# Side-chain substitutions in a nanobody against Killer protein

The target was Killer protein from Betaproteobacteria, possibly a single domain of it.

Target sequence: MVKTFRHKGLQKFFESGSLAGVQPHHAARLRMQLAALDTAQEIEDMSIPGFRLHPLKGREKGRWSIWVNGSWRLTFEFRDGDAYVLDYEDYH

Starting nanobody, numbered sequentially along the chain: QVQLQESGGGLVQPGGSLRLSCAASGRIRNVYFVSWFRQAPGKEREFVATARVKTGKKFYADSVQGRFTVSRDNAKNTVYLQMNSLKPEDTAVYYCAISVEDSPGRFKDYWGQGTQVTVSS

Here is the predicted structure of the unmutated complex.
């Protein structure tokens, strides 16, 4: 289940569908990615084609990344079927 | 090594139905997801449907929920997309895709060549 967020706009999008803090053209993609993450039991449940699931390194060690669109990523920690500290970042 | 072949596309009237097939060939191991994507002219490729191979759990894009069904025939190594109540907005090239674990924690995607679906009166 999705538990905690770093990104407040993403949190409001998840909780209410508000687009105020996210790129509007990402909405359909983010909704699907968050639904998959909310129901994931193991990290491999996020290996849907096109997500480019991979672990982060260095100071971001312990986090995972999936691709949203362009330079945008959704990042999170995942343990025991739960997702924590979700962020929505532009990696340009 | 792994090759995906879509079939079943074509021209159909609004409200009609089509069933797409995706046949996989080659040595297929550690498949995690089987998926359908589509790309309309001038638009980016978008997610349509996916199924987790291990559990059969399915996810659909909001725009196709309740109209499209993804399924597998395990014996034939074939993935299907049943498309009902088709709309002009469903017009696109439809792509089959799979995700495979090619090393621990690393996933590789394989994509088909696409099949055209046109919904028009």
């Amino acid at each position: 289940m999705v538990k905690t967020f770093r990104h407040k706009g993403l949190q409001k999008f998840f909780e209410s569908g508000s687009l105020a803090g996210v790129q509007p053209h990402h909405a359909a993609r983010l909704r699907m990615q968050l639904a998959a993450l909310d129901t994931a039991q193991e990290i491999e449940d996020m290996s849907i084609p096109g997500f480019r699931l991979h672990p982060l390194k260095g100071r971001e060690k312990g986090r995972w990344s999936i691709w949203v669109n362009g330079s945008w990523r959704l990042t999170f920690e995942f343990r025991d079927g739960d997702a924590y500290v979700l962020d929505y970042e532009d990696y340009h | 090594q792994v090759q995906l072949q879509e079939s079943g596309g074509g021209l159909v009237q609004p409200g009609g139905s089509l069933r797409l097939s995706c046949a996989a060939s080659g040595r297929i191991r550690n498949v995690y997801f089987v998926s359908w994507f589509r790309q309309a002219p001038g638009k980016e490729r978008e997610f349509v449907a996916t199924a987790r191979v291990k559990t059969g759990k399915k996810f659909y894009a909001d725009s196709v929920q309740g109209r499209f069904t993804v399924s597998r025939d395990n014996a034939k190594n074939t993935v299907y997309l049943q498309m009902n109540s088709l709309k002009p907005e469903d017009t696109a090239v439809y792509y089959c895709a799979i995700s495979v674990e090619d090393s621990p924690g690393r996933f590789k995607d394989y994509w088909g060549q696409g099949t055209q679906v046109t919904v028009s009166s």

All structures and binding effects described here were computed, and experiments would be needed to confirm them.

## CDR1 and its neighbours along target residues 44–50

The first variant combined Y32→R in CDR1 with D109→W in CDR3. Y32 had rested against target E44, while D109 had touched target P49 and hydrogen-bonded to the backbone of G50. With these substitutions, the binder was predicted to grip the target far worse. No reliable pose emerged. Tryptophan may have been a poor replacement for a small hydrogen-bond acceptor, but the two effects could not be separated.

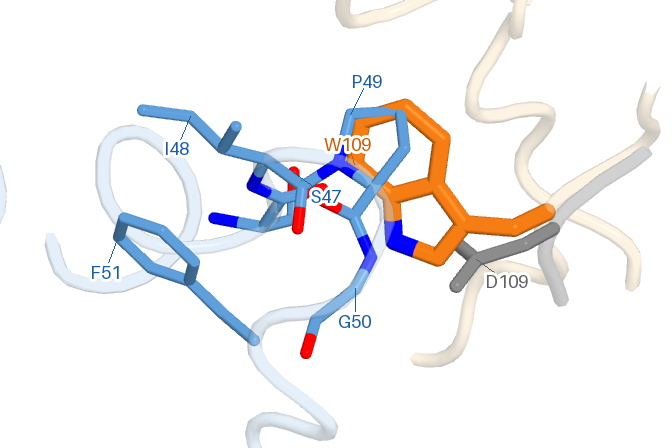
D109→W overlaid on the earlier design's pose near target S47–F51, with the old side chain in gray, the new one in orange and target residues in blue. In every panel, a dashed line is a polar contact in that particular model; a bond that most other predictions lack is treated as absent in the text.

Y32→L alone removed the aromatic ring lying against target E44. Following this substitution, the target was expected to be bound better, and the variant became the incumbent, the best design so far. Leucine only grazed target E44 and S47, so relief from an awkwardly placed ring seemed a likelier explanation than any new contact.

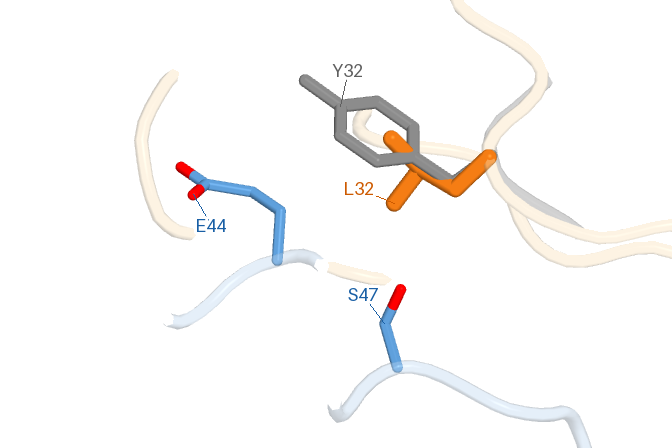
Y32→L beside target E44 and S47.

L32→K was paired with R52→T in CDR2, where the arginine had formed salt bridges with target E42 and D45. The pair was likely very detrimental to binding. K32 lay against target S47 and binder S99 gained a hydrogen bond to that serine, but T52 made no lasting contact and binder W111 left target P49. Loss of the salt bridges was a plausible cause, although it was not isolated.

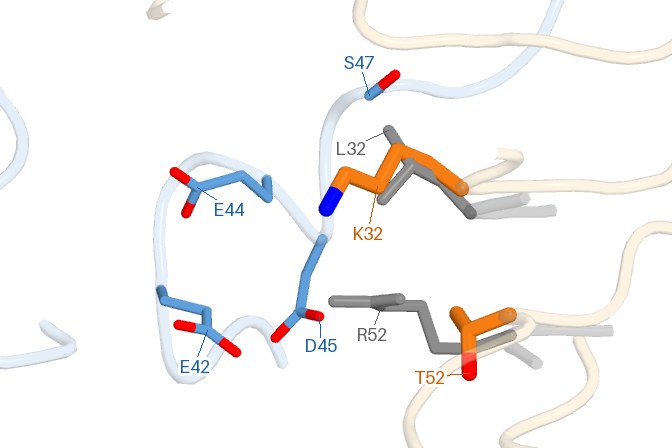
R52→T and L32→K with target E42, E44, D45 and S47.

F33→H in CDR1 accompanied F107→W in CDR3. F33 had contacted target D45, S47 and I48, and F107 had contacted E44, S47 and L53. The result was a predicted gain in affinity, and both substitutions were carried forward. H33 stayed against I48 and hydrogen-bonded to the D45 backbone, which phenylalanine's ring cannot do, while the larger W107 also reached target W64. Elsewhere, binder F59 gained contact with target T39, and binder S99 a hydrogen bond to S47. Either substitution, or both, could have been responsible.

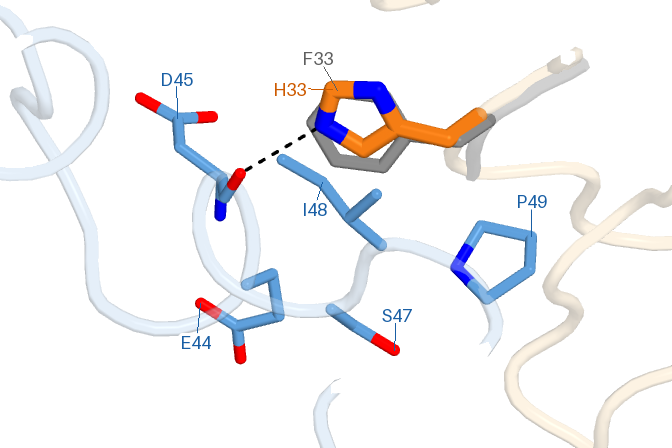
F33→H with target E44, D45 and S47–P49.

W107→Y reduced the ring that spanned target E44, S47, L53 and W64. Modelled in complex, this variant seemed about equal as a binder, and W107 was retained. Tyrosine kept those contacts except the one with W64, suggesting that the position tolerated different aromatics and that reaching W64 added little.

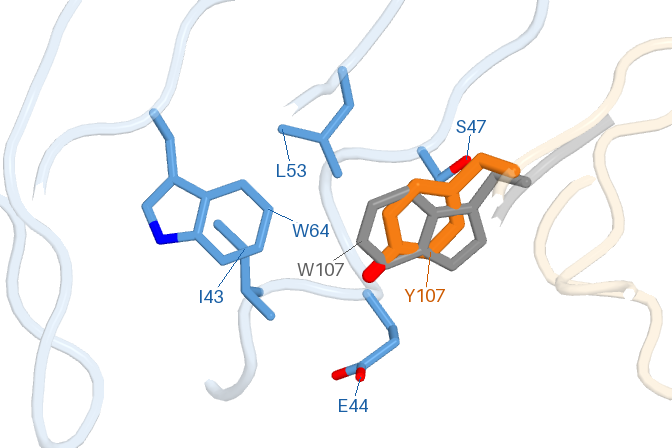
W107→Y among target I43, E44, S47, L53 and W64.

## The surface facing target P49

H33→F restored the original ring in place of the histidine bonded to the target's D45 backbone, and S35→L enlarged a CDR1 serine touching target P49. This binder was predicted to hold the target far less well, and it could not be placed with confidence. Since earlier designs had accommodated F33, crowding by L35 was the stronger suspect.

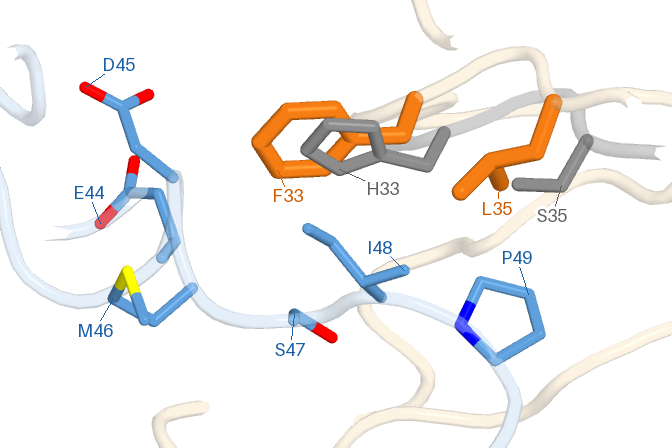
H33→F and S35→L along target E44–P49.

S35→D was combined with I98→V in CDR3. The serine had sat against target P49, which the isoleucine only brushed. The target was expected to be bound far worse than by the incumbent, and again no dependable pose was found. Burying a carboxylate against a nonpolar proline ring could have been costly, although an effect of V98 was not excluded.

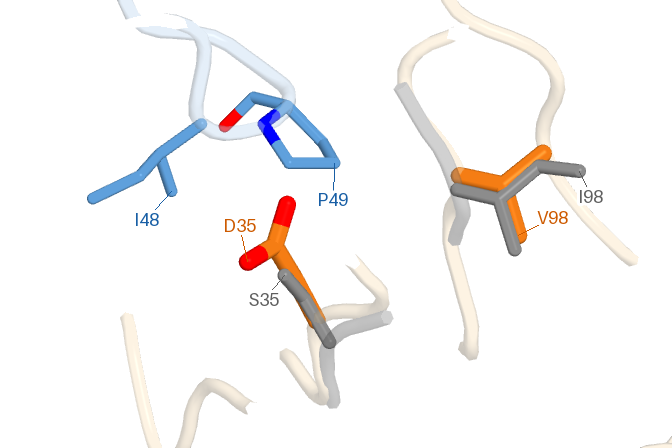
S35→D and I98→V overlaid on the earlier design's pose beside target I48 and P49.

D109→F replaced the aspartate that touched target P49 and bonded to the G50 backbone. Relative to the incumbent, it was likely to be strongly detrimental to binding. Phenylalanine still met P49, but the G50 bond disappeared, as did a hydrogen bond from binder S99 to target S47. Nonpolar contact apparently could not substitute for these polar interactions.

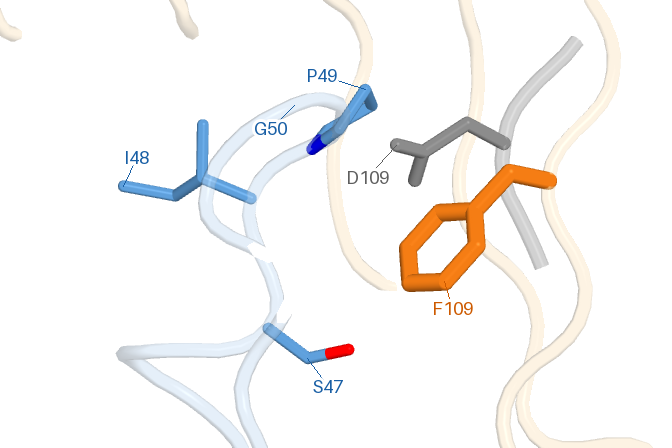
D109→F next to target S47–G50.

S99→L and D109→Y changed CDR3 together. S99 had hydrogen-bonded to both the side chain and backbone of target S47, D109 had bonded to the G50 backbone, and both had touched P49. The computation indicated a large loss in affinity, with no trustworthy pose. Adding bulk while removing both polar anchors probably left too poor a fit to this target loop.

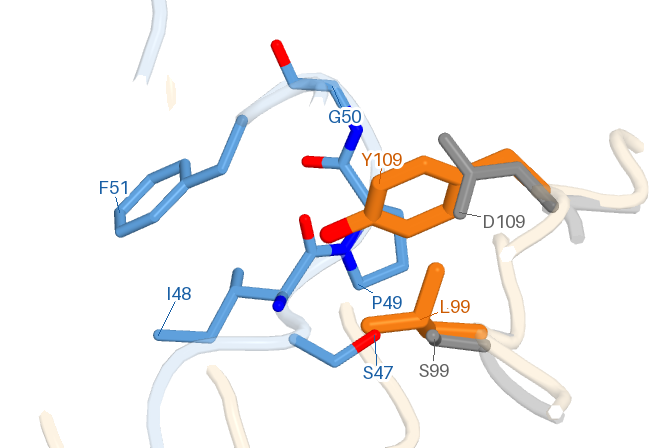
D109→Y and S99→L overlaid on the earlier design's pose near target S47–F51.

D109→Y was then made alone, replacing the partner of target P49 and G50 while keeping binder S99. In the model it appeared to be a weaker binder. Tyrosine touched P49, but its hydroxyl did not restore the G50 bond, and S99 lost its bond to the S47 side chain. The milder decline suggested that S99→L had added to the damage in the preceding variant.

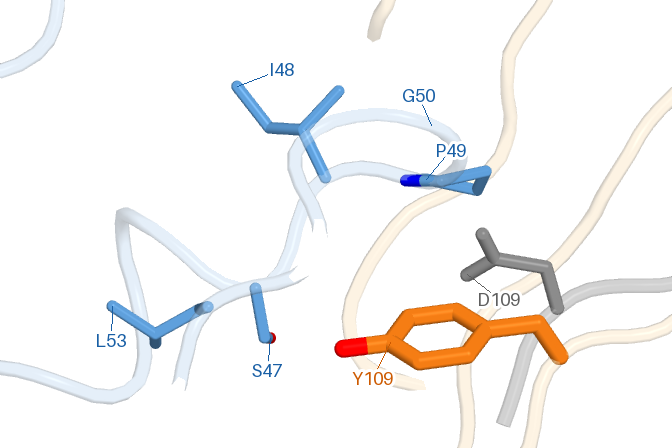
D109→Y with target S47–G50 and L53.

## The target helix at A35–T39 and the adjoining contacts

F59→V in CDR2 was paired with D109→S. F59 had covered target A35, A36 and T39 on a helix, while D109 had bonded to the G50 backbone. With these substitutions, the predicted grip on the target was worse. Valine made no stable contact, and serine touched P49 without bonding to G50. Both side chains may have been too short for their former roles.

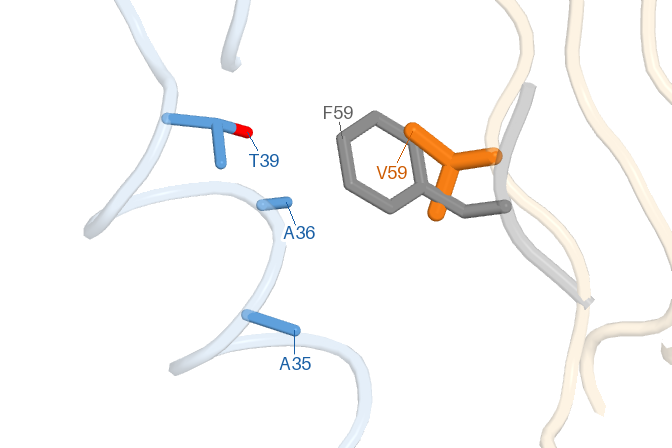
F59→V facing target A35, A36 and T39.

L32→R placed a positive charge where leucine had skimmed target E44 and S47. The target was expected to be bound about as well as by the incumbent, which was kept. Arginine likewise made only glancing contact and formed no salt bridge with E44, so nearby opposite charges apparently were not enough. This tolerance also pointed to D109→W as the main problem in the first variant.

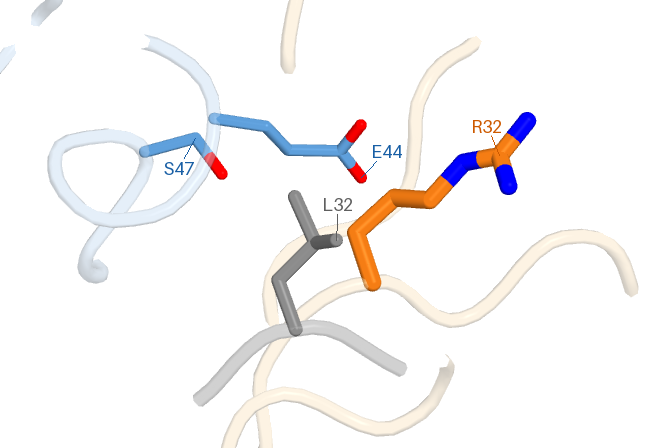
L32→R near target E44 and S47.

F59→L was combined with A97→W in CDR3. F59 had lain across target A35, A36 and T39, and A97 against P49. The combination was likely to impair binding severely. Leucine retained only A36, while tryptophan touched P49 and G50. Reduced coverage of the helix and crowding at the proline could each have contributed.

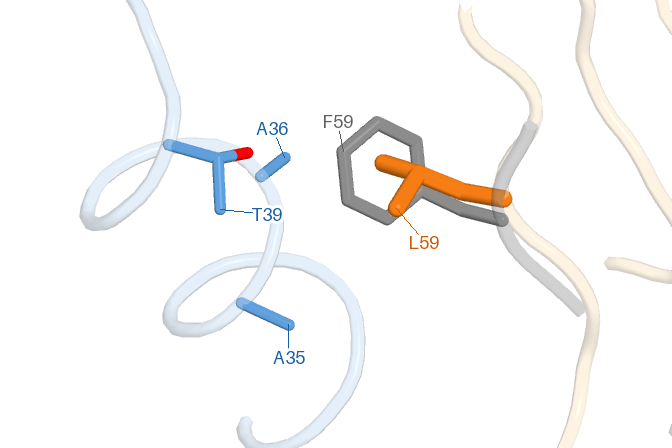
F59→L facing target A35, A36 and T39.

D109→N exchanged the carboxylate bonded to the target's G50 backbone for a neutral amide of similar size. The prediction was a large loss in affinity. Asparagine remained against P49, yet the G50 bond and binder S99's bond to the S47 side chain were both lost. Shape alone thus seemed insufficient, perhaps because a charged carboxylate accepts a backbone hydrogen bond more strongly than an amide does.

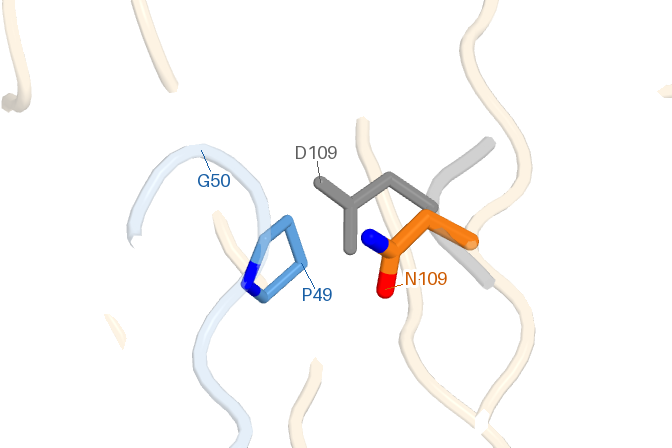
D109→N beside target P49 and G50.

## Target E44–P49 and T39

L32→I and A97→G were made together. L32 had lightly touched target E44 and S47, and the methyl group of A97 had rested on P49. The modelled variant was seemingly a weaker binder. Isoleucine sat more closely against E44 and S47, but glycine hardly reached P49, possibly leaving a gap or loosening the base of CDR3.

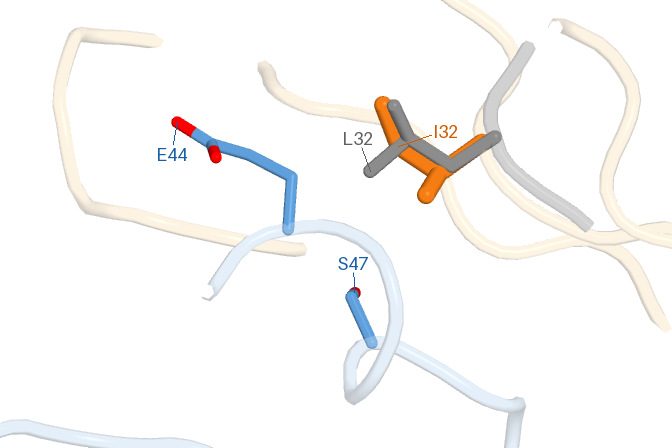
L32→I beside target E44 and S47, in the variant also carrying A97→G.

L32→I alone changed the branching of the side chain at the edge of target E44 and S47. This binder was predicted to grip about as well as the incumbent and was not carried forward. Isoleucine made only marginal contact, as leucine had. By inference, A97→G accounted for the preceding decline, and even a single methyl group against P49 mattered.

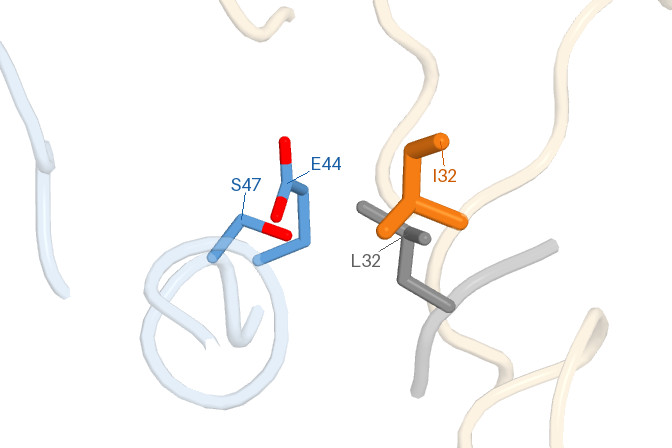
L32→I alone beside target E44 and S47.

S35→W put a bulky ring in place of the serine touching target P49. Following this substitution, the target was expected to be bound far worse. Tryptophan contacted I48 and P49, and binder R52 formed new hydrogen bonds to target A36 and T39. However, binder H33 lost its hold on D45 and I48, and the binder's framework E44 lost its hydrogen bond to target N69. The ring seemed to have pushed the interface out of alignment, consistent with limited room at position 35.

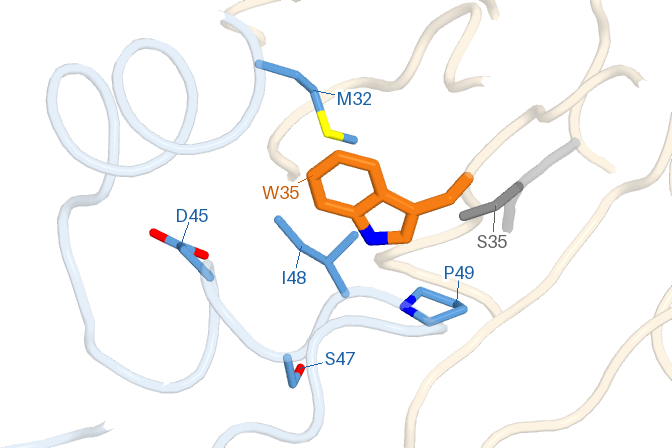
S35→W with target M32, D45 and S47–P49.

L32→N introduced a short polar side chain where leucine had scarcely met target E44 and S47. It was likely beneficial for binding, and the variant became the incumbent. Asparagine hydrogen-bonded to the target's E44 backbone and to S47, and binder H33 also bonded to that backbone. Salt bridges from binder K54 to target E42 and from binder D62 to target R31 were lost. Because H33 had gained the same bond with R32 and I32 without a predicted benefit, the amide's own bonds were the likelier explanation.

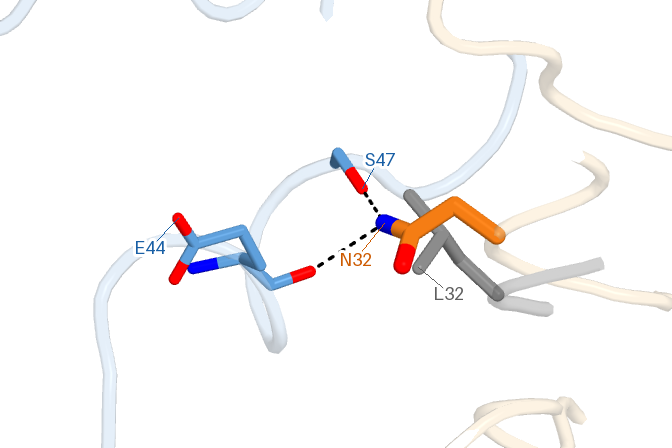
L32→N with target E44 and S47.

K57→Y replaced a CDR2 lysine lying against target T39 and D45. The computed affinity was essentially unchanged, and K57 was retained. Tyrosine kept both contacts and added a hydrogen bond to T39. That bond may merely have offset the removal of a positive charge near D45.

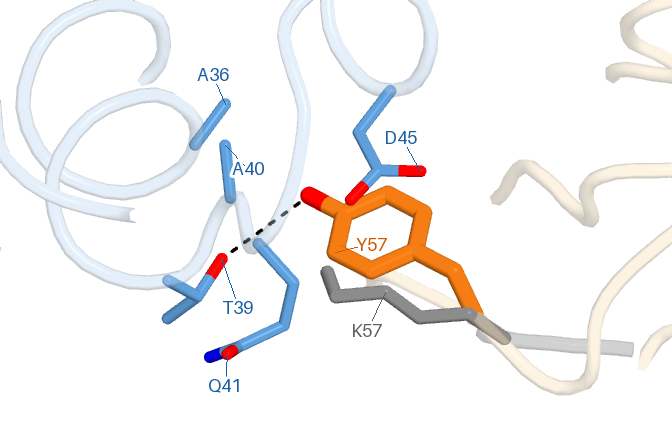
K57→Y among target A36, T39, A40, Q41 and D45.

## The interface as a whole

The best design carried Y32→N, F33→H and F107→W. It had a confidently modelled interface and was predicted to bind far better than the starting nanobody.

Final sequence: QVQLQESGGGLVQPGGSLRLSCAASGRIRNVNHVSWFRQAPGKEREFVATARVKTGKKFYADSVQGRFTVSRDNAKNTVYLQMNSLKPEDTAVYYCAISVEDSPGRWKDYWGQGTQVTVSS

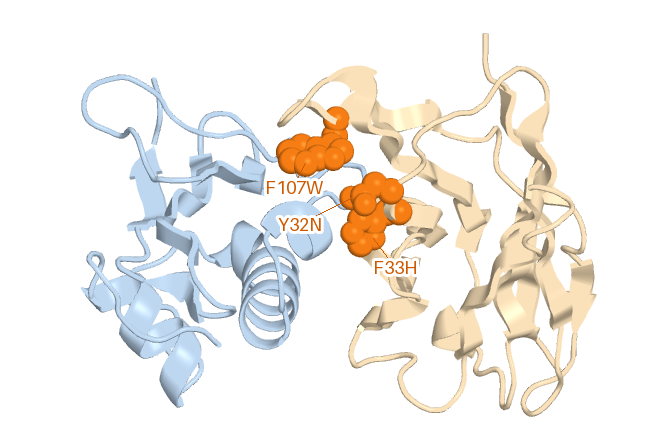
The final complex, with the target in pale blue, the binder in pale orange and side chains that differ from the start as orange spheres.

The predictions favored a close fit around target P49, supplied by small binder residues S35, A97 and S99 together with framework F37 and W111. Every variant that enlarged one of those small residues fared far worse, although only S35→W was tested alone, and shrinking A97 also appeared unfavorable. Aspartate at binder position 109 was the clearest preference, as no replacement reproduced its hydrogen bond to the target's G50 backbone.

Along target E44–S47, the models favored compact hydrogen-bonding side chains: asparagine at binder position 32, serine at 99 and probably histidine at 33. Position 107 accepted tryptophan or tyrosine against target S47 and L53. On evidence from paired substitutions only, the predictions also favored keeping binder R52 opposite target E42 and D45, and the ring of F59 over the helix at A35 and A36. They argued against adding bulk or buried charge beside P49, and against trading established hydrogen bonds for extra nonpolar contact.